Target: Transglutaminase-like domain-containing protein from Alcaligenes faecalis

Target sequence: MLDELHVNLQPLEDCDFECDGMTYAIATALERAGITHRRMVGHVYWNPGQDVIDPHCWIELANGVVIDFRLRMWVGDDDAVPHGVFRVQPNDLLYVGQEQTTELPSWEVLEIMTDERLSQLRLYMPEAIR

Starting binder sequence: QSAFFEAFLQRAKDRFQSRKKRFGISDEQFEEFDDVREEFLELFELVIEEYDDDGAEPSEDEREFYKSKFRKYMAAFARLRRNFIEDYRRRRRQ

Co-folded model of the target and the binder:
Amino acid sequence: MLDELHVNLQPLEDCDFECDGMTYAIATALERAGITHRRMVGHVYWNPGQDVIDPHCWIELANGVVIDFRLRMWVGDDDAVPHGVFRVQPNDLLYVGQEQTTELPSWEVLEIMTDERLSQLRLYMPEAIR
Amino acid sequence: QSAFFEAFLQRAKDRFQSRKKRFGISDEQFEEFDDVREEFLELFELVIEEYDDDGAEPSEDEREFYKSKFRKYMAAFARLRRNFIEDYRRRRRQ
């Protein structure tokens, strides 16, 4: 269960970022912790109506886990919409995208943007997904 | 880095524009969003030009000033976004 990672990222979840800023802050924290990840940009097909959110940004970990704190912002606060740190179930949503090419800002800039929440993080990750 | 913030704010505009049709964002709502974005960009450009020096760290007062400005910008966007999403959801429920 990935609930511990979600809890550890909670200080960033509370920032007023949209999806792209969220990926900048999370990726910077993961990089500092030595956790392999990709910042993704693309679109999400929300089933059942085949609704699309585009563009959208999320984090993918090496083991296929997704980190996404901002999908519900647009599609609704519904239990069927995934949120947090999770594995996408085959029939729920479809994330389609590619790795972002944007450069990350410095740690110091992100501390300003997060109101110094980056320094509050304590990340623990199992070796299997580092 | 003023180039990062310019790109960051432009992506926010592009994202808002792409969602305009889907969520029924009015031209008036879009203009209000864009005015907030432009106001922040103009102010930030002036501040960055003053501190665009290699290796210089902002003072504690400068850091608090930047944090305050960014916080106000994000709060304004959050309020605007909340308003049109609530309008969209109300329309869909009818």
């Amino acid at each position: 269960m990935l609930d511990e990672l979600h809890v550890n990222l909670q200080p960033l979840e509370d920032c007023d970022f949209e999806c792209d800023g969220m990926t900048y802050a999370i990726a910077t924290a993961l990089e500092r912790a030595g956790i392999t990840h990709r910042r993704m940009v693309g679109h999400v097909y929300w089933n059942p109506g085949q609704d699309v959110i585009d563009p959208h940004c999320w984090i993918e970990l090496a083991n296929g886990v997704v980190i996404d704190f901002r999908l519900r912002m647009w599609v609704g606060d519904d239990d069927a919409v995934p949120h947090g740190v999770f594995r996408v179930q085959p029939n729920d949503l479809l994330y389609v995208g590619q790795e972002q090419t944007t450069e990350l800002p410095s740690w110091e800039v992100l501390e300003i943007m997060t109101d110094e929440r980056l320094s509050q993080l304590r990340l623990y990750m199992p070796e299997a997904i580092r | 880095q003023s180039a990062f913030f310019e790109a960051f704010l432009q992506r926010a505009k592009d994202r808002f524009q792409s969602r305009k049709k889907r969520f029924g964002i009015s031209d008036e709502q879009f203009e209000e969003f864009d005015d907030v974005r432009e106001e922040f960009l103009e102010l930030f450009e002036l501040v960055i030009e003053e501190y665009d020096d290699d290796g210089a760290e902002p003072s504690e007062d400068e850091r608090e000033f930047y944090k305050s400005k960014f916080r106000k910008y994000m709060a304004a966007f959050a309020r605007l976004r909340r308003n049109f999403i609530e309008d969209y959801r109300r329309r869909r429920r009818q």

All structures and outcomes here are computed predictions, and none has been checked by experiment.

## Phe5 and Phe70

Q: Were the binder to carry Phe5 to Tyr and Phe70 to Trp, how would it fare against the reference, our best design so far?

A: Likely worse than the reference. In binder helix 1, Phe5 touches target Val109 and Met113, whereas Tyr keeps only Val109. In helix 3, Trp70 retains Met113, adds a hydrogen bond to its backbone and reaches target Phe17, which binder Met74 loses. Larger, more polar rings may fit this greasy patch less well.

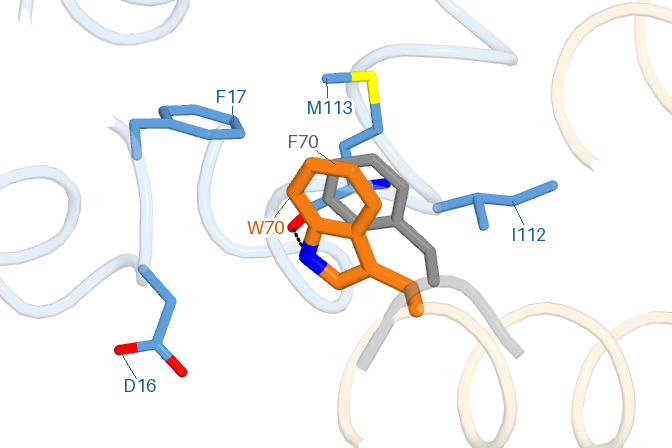
Phe70 to Trp beside target Phe17 and Met113, with the old side chain gray, the new one orange and target residues blue. Only one of the repeated predictions is pictured each time, with dashes for its possible hydrogen bonds; the description keeps to bonds found in a majority of the models.

## Arg11 and Arg19

Q: Assuming a mutant with Arg11 to Ala and Arg19 to Leu were built, would it beat the reference?

A: Probably not; it would fall short. Both sit in helix 1. Ala11 gives up the hydrogen bond to target Tyr24 and offers nothing in return. Leu19 still lies against target Trp74 but cannot hydrogen-bond to the backbone of Pro55. Binder Arg81 also loses Trp74, so the cost may be shared.

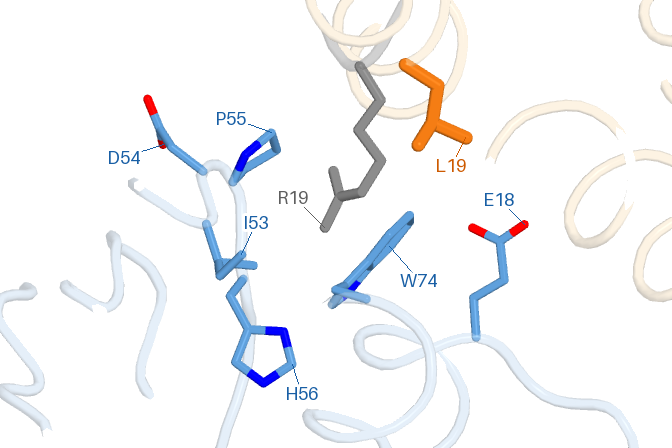
Arg19 to Leu, with target Pro55 and Trp74.

## Arg11 and Arg63

Q: Would ordering Arg11 to Tyr with Arg63 to Leu give us a better binder?

A: No, a far worse one is predicted. Tyr11 exchanges the hydrogen bond to target Tyr24 for packing against Asp20, Val41, Pro55 and Cys57. In helix 3, Leu63 only grazes target Ile112 and forfeits the salt bridge to Glu116, while binder Lys67 loses its bridge to Asp115. Leaving that acidic patch less well paired may outweigh the new packing.

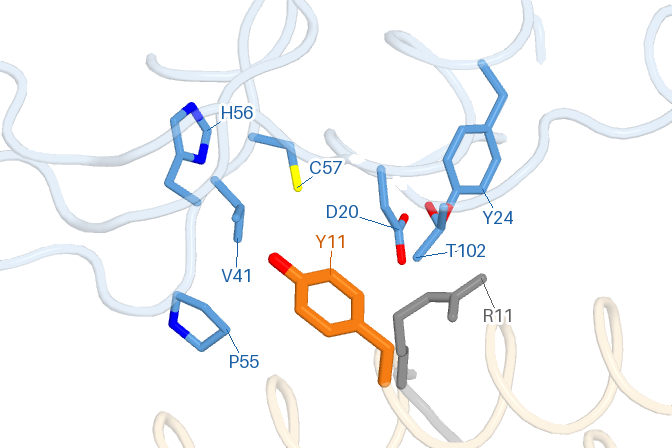
Arg11 to Tyr among target Asp20, Tyr24, Val41, Pro55 and Cys57.

## Phe4 and Ile85

Q: With Phe4 to Val and Ile85 to Phe, how would the binder fare?

A: Likely worse than the reference. Early in helix 1, Phe4 rests on target Tyr24 and Pro105; the smaller Val touches Glu103 and Pro105 instead. In helix 3, Phe85 adds target Met73 to its Trp74 contact, but binder Arg81 loses Trp74. Despite gains elsewhere, the missing ring against Tyr24 is a plausible cost.

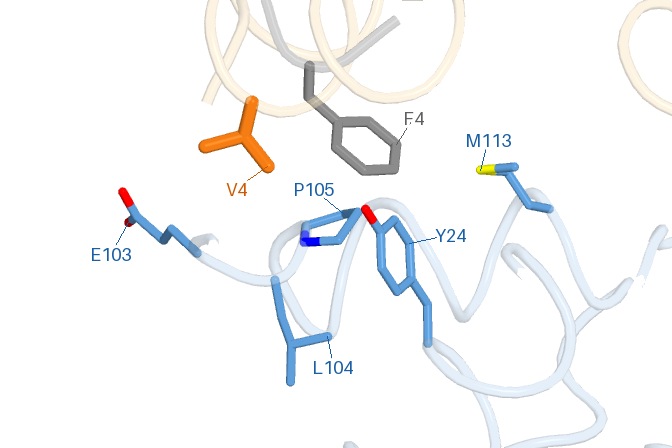
Phe4 to Val near target Tyr24, Glu103 and Pro105.

## Phe4 and Arg15

Q: If we built Phe4 to Tyr with Arg15 to Leu, would it outdo the reference?

A: Probably not; it would fall far short. The mutant has no reliable modelled position on the target, so we can reason only from the old contacts. Arg15, in helix 1, forms salt bridges with target Glu18 and Asp20, which Leu cannot do. The hydroxyl added to Phe4 might also disturb its fit beside target Tyr24 and Pro105.

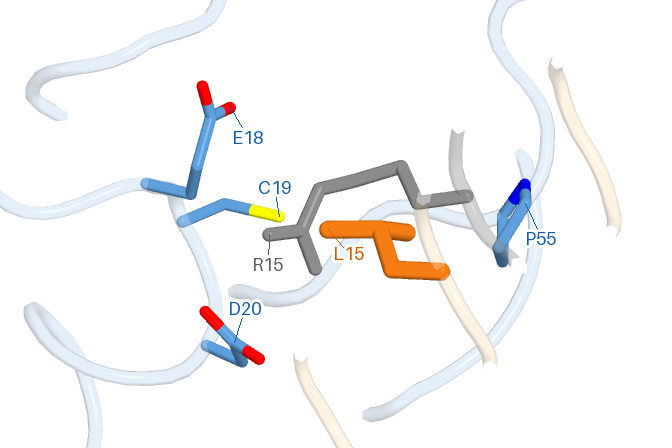
Arg15 to Leu, with target Glu18, Asp20 and Pro55.

## Arg11 and Met74

Q: Would ordering Arg11 to Leu with Met74 to Leu get us a better binder?

A: No, we expect a worse one. Leu11 loses the hydrogen bond to target Tyr24 and merely brushes Asp20, Tyr24 and Cys57. In helix 3, Leu74 keeps methionine's partners, target Asp16 and Phe17. A branched side chain could fit there differently, but the contacts do not settle which substitution is responsible.

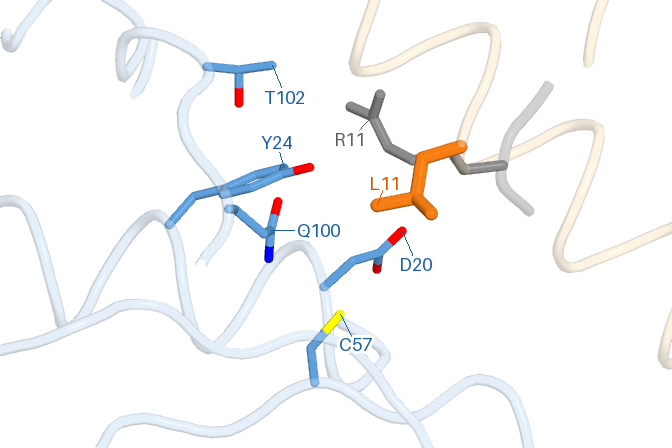
Arg11 to Leu near target Asp20, Tyr24 and Cys57.

## Phe5 and Ile85

Q: Were the binder to carry Phe5 to Leu and Ile85 to Ser, how would it compare?

A: Likely worse than the reference. Leu5 lets go of target Val109 and Met113. Ser85 trades packing on target Trp74 for a hydrogen bond to the backbone of Met73. Binder Arg11 gains a salt bridge to target Asp20, but these polar gains apparently fail to repay the lost hydrophobic contact.

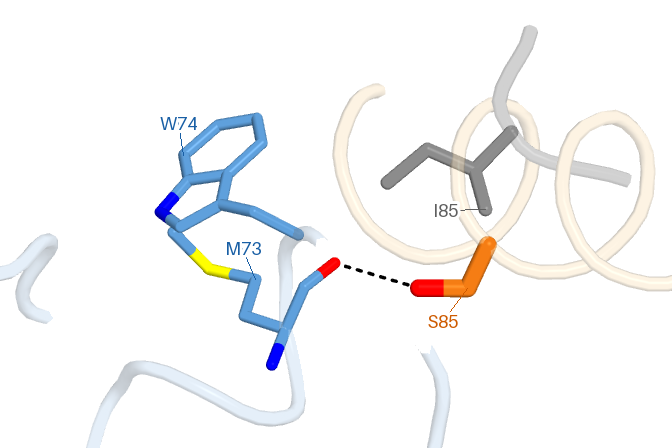
Ile85 to Ser beside target Met73 and Trp74.

## Ala7 and Arg11

Q: Assuming Ala7 to Leu and Arg11 to Leu were built together, would they beat the reference?

A: Most likely, yes. Ala7 has no lasting target contact, whereas Leu reaches Thr102. One turn along helix 1, Leu11 replaces the hydrogen bond to target Tyr24 with packing on Val41 and Pro55. The leucines plausibly form a continuous hydrophobic ridge. Since Leu11 also appeared in a losing mutant, the credit goes to the pair, and both carry forward into the new reference.

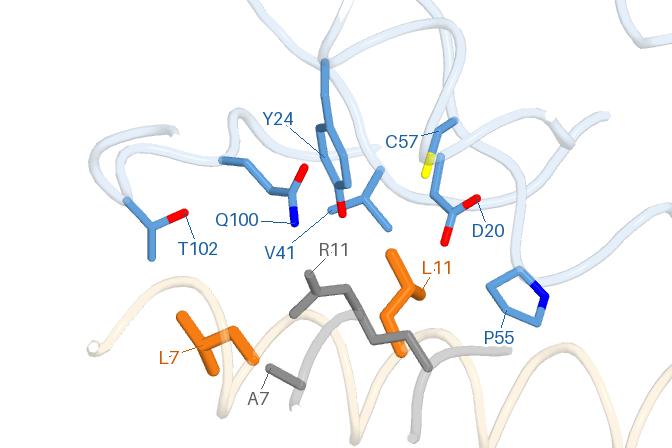
Ala7 to Leu and Arg11 to Leu, with target Val41, Pro55 and Thr102.

## Lys67 and Ala75

Q: Would ordering Lys67 to Glu with Ala75 to Pro improve our binder?

A: No, the prediction is a much worse binder, with no dependable docked arrangement. Lys67 lies along target Ile112 and Asp115 and pairs with Glu116, so Glu would put a negative charge beside acids. Ala75 hardly reaches target Asp16, but proline lacks a backbone NH and could kink helix 3. Either might suffice.

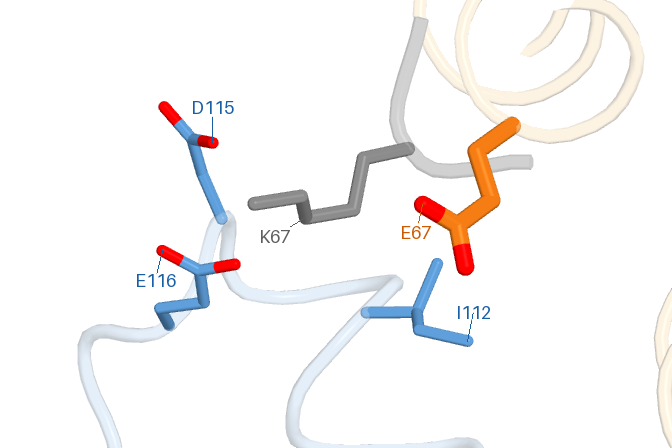
Lys67 to Glu beside target Ile112, Asp115 and Glu116.

## Asp52 and Phe70

Q: How would a binder with Asp52 to Glu and Phe70 to Met fare?

A: Likely far worse than the reference, and its placement is uncertain. Binder Asp52, in helix 2, hydrogen-bonds to both backbone and side chain of target Ser106, a geometry the longer Glu may miss. Phe70 covers target Ile112 and Met113, and flexible Met may be a poor replacement for its flat ring.

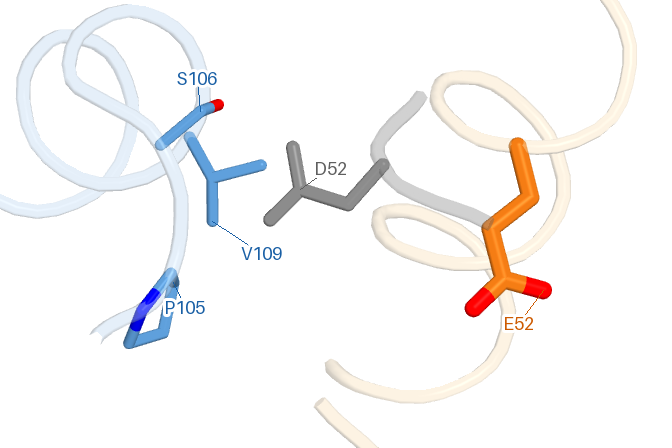
Asp52 to Glu, laid onto the earlier design's pose, near target Pro105, Ser106 and Val109.

## Asp14 and Arg19

Q: If Asp14 to Val and Arg19 to Asp were built, would the mutant beat the reference?

A: Probably not; it would trail by a wide margin, without a trustworthy pose. Asp14 only skims target Pro55, but Val is a poor helix former and could unsettle helix 1. Arg19 lies on target Trp74 and hydrogen-bonds to the backbone of Asp54 and Pro55. Asp cannot donate those bonds and brings negative charge toward an acidic surface.

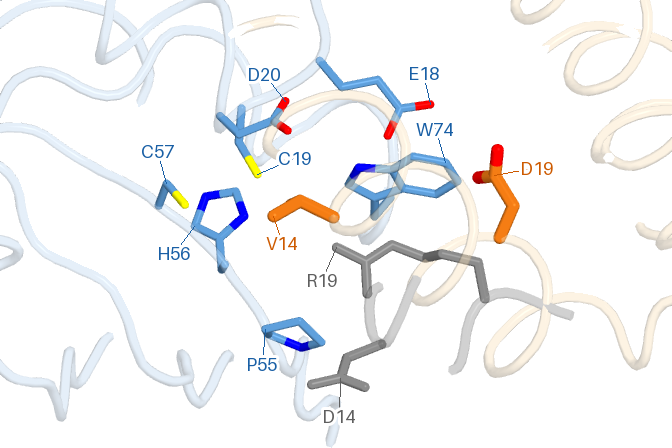
Asp14 to Val and Arg19 to Asp, laid onto the earlier design's pose, near target Glu18, Pro55 and Trp74.

## Phe8 and Ala12

Q: Would ordering Phe8 to His with Ala12 to Ser give us a better binder?

A: Yes, a better binder is predicted. In helix 1, His8 preserves the ring packing on target Tyr24 and adds a hydrogen bond, giving that tyrosine a polar partner again. Ala12 just reached target Asp20, and Ser12 makes no persistent contact. Binder Leu11 also gains target Cys57, and binder Phe44 gains Pro105. His8 looks the likelier contributor, though it is not tested alone. Both substitutions join the reference.

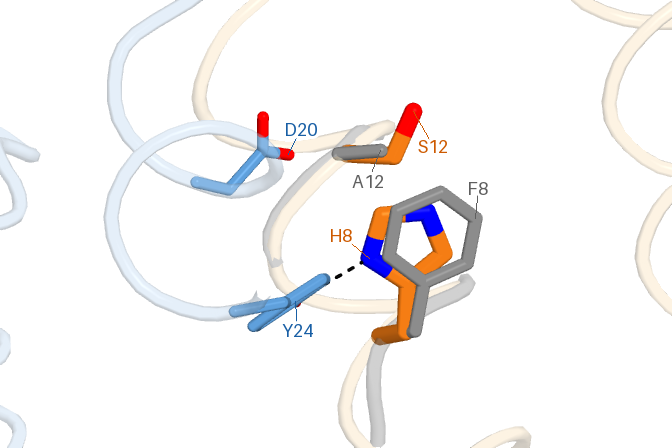
Phe8 to His and Ala12 to Ser, with target Asp20 and Tyr24.

## Ala3 and Arg19

Q: Were the binder to carry Ala3 to Glu and Arg19 to Asn, how would it do?

A: Likely on par with the reference, which stays unchanged. Glu3, in helix 1, rests on target Thr102, which Ala scarcely reached. Asn19 keeps target Trp74 but loses Ile53 and the backbone hydrogen bond to Pro55. Elsewhere, binder Arg63 gains a salt bridge to target Glu108 while binder Asp52 loses Ser106. Gains and losses seem to cancel, so Arg19 is replaceable in this setting.

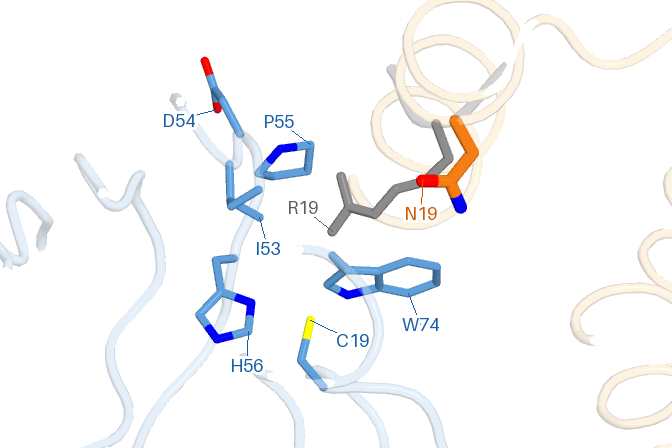
Arg19 to Asn near target Ile53, Pro55 and Trp74.

## Arg15 and Arg71

Q: Assuming we built Arg15 to Leu with Arg71 to Gln, would it surpass the reference?

A: Probably not; it would fall well short. Leu15 sits against target Cys19, Asp20 and Pro55, without the salt bridges to Glu18 and Asp20. In helix 3, Gln71 reduces a salt bridge with target Asp115 to a hydrogen bond, though binder Lys67 picks up that pairing. The compensation suggests position 15 bears more of the cost.

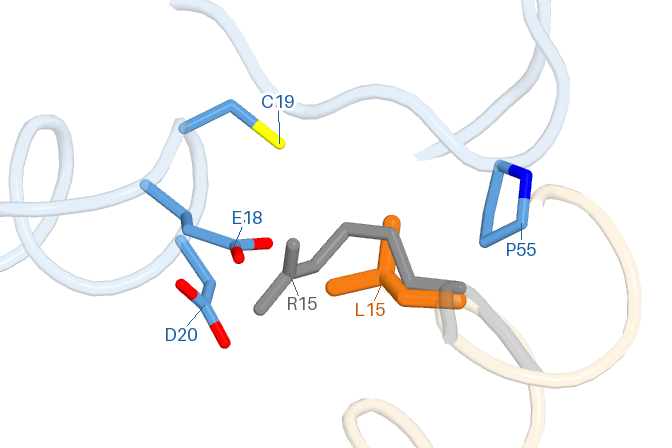
Arg15 to Leu among target Glu18, Cys19, Asp20 and Pro55.

## Arg15 and Tyr66

Q: Would ordering Arg15 to Ser with Tyr66 to Phe yield a better binder?

A: No, a far worse one is expected, with no convincing pose. Tyr66, in helix 3, has only a glancing contact with target Ile112. Ser15 is polar, but short and uncharged beside target Glu18 and Asp20. Every mutant lacking Arg15 has fared badly, which points to its charge and reach, although each carries another substitution.

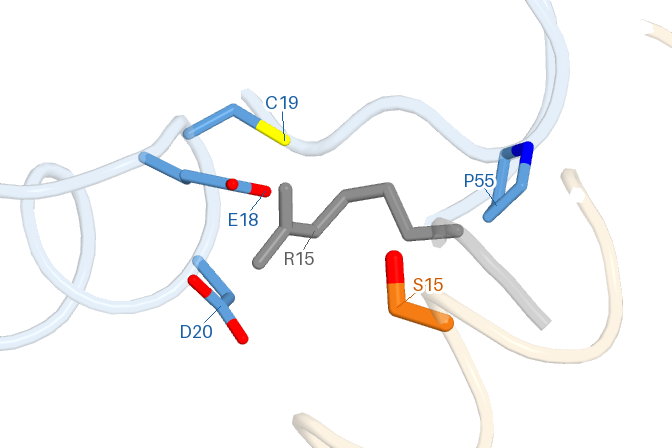
Arg15 to Ser, with target Glu18, Asp20 and Pro55.

## Phe4 and Phe33

Q: With Phe4 to Leu and Phe33 to Asp, where would the binder stand?

A: Likely far below the reference, and the model cannot place it reliably. Phe4 spans target Tyr24, Leu104 and Pro105, which Leu may cover less well. Phe33, in helix 2, is only marginally in touch with target Glu18. Asp there could repel that acid or weaken the binder's own core.

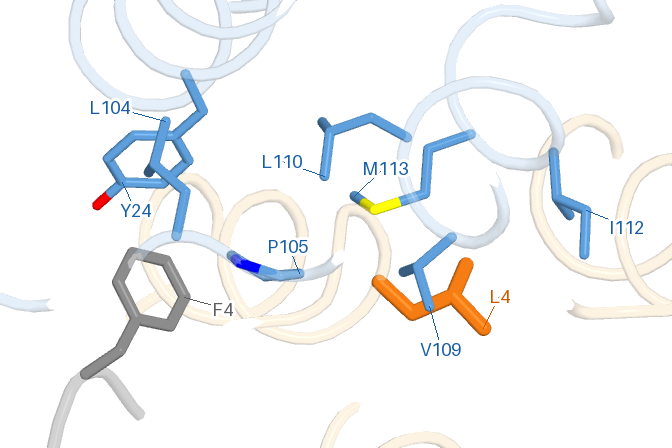
Phe4 to Leu, laid onto the earlier design's pose, near target Tyr24, Leu104 and Pro105.

## Gln1 and Asp61

Q: If Gln1 to Ser and Asp61 to Glu were built, would the mutant beat the reference?

A: Probably not; they would be even. Gln1, at the binder's tip, grazes target Glu103, and Ser makes no stable contact. In helix 3, neither Asp61 nor Glu61 engages the target. Such peripheral changes seem to matter little, and neither is kept.

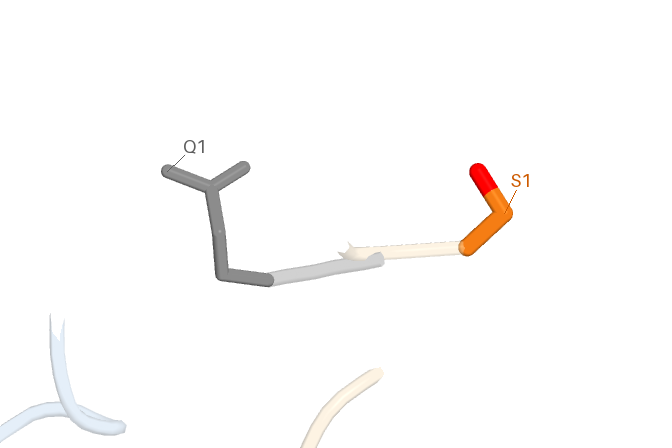
Gln1 to Ser, with the old binder laid onto the new pose and no target residue close enough to be drawn.

## The resulting design

The best design carries Ala7 to Leu, Phe8 to His, Arg11 to Leu and Ala12 to Ser. It is predicted to bind far better than the start, with a confidently modelled interface.

Final binder sequence: QSAFFELHLQLSKDRFQSRKKRFGISDEQFEEFDDVREEFLELFELVIEEYDDDGAEPSEDEREFYKSKFRKYMAAFARLRRNFIEDYRRRRRQ

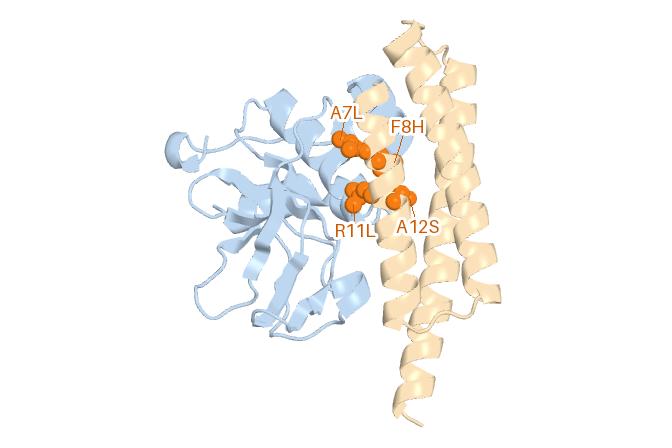
The whole final complex, with the target pale blue, the binder pale orange and side chains that differ from the start as orange spheres.

## What this target wants

Along helix 1, the predictions favor Phe4 against target Tyr24, Leu104 and Pro105, and a ring at position 8 that can hydrogen-bond to Tyr24. They favor leucines together at positions 7 and 11, covering target Thr102, Val41, Pro55 and Cys57, and a long positive side chain, Arg15, for target Glu18 and Asp20.

Elsewhere, they favor hydrophobic cover from binder Phe44 and Phe70 over target Met113, and from binder Phe23, Phe84 and Ile85 over target Trp74. Binder Lys67, Arg71 and Arg81 supply positive partners for target Glu116, Asp115 and Glu18, respectively.

Because substitutions came in pairs, the warnings are inferences. The predictions argue against removing Arg15, replacing Phe4, placing acids at positions 19 or 67, putting proline inside a helix, and trading hydrophobic packing for an isolated polar contact.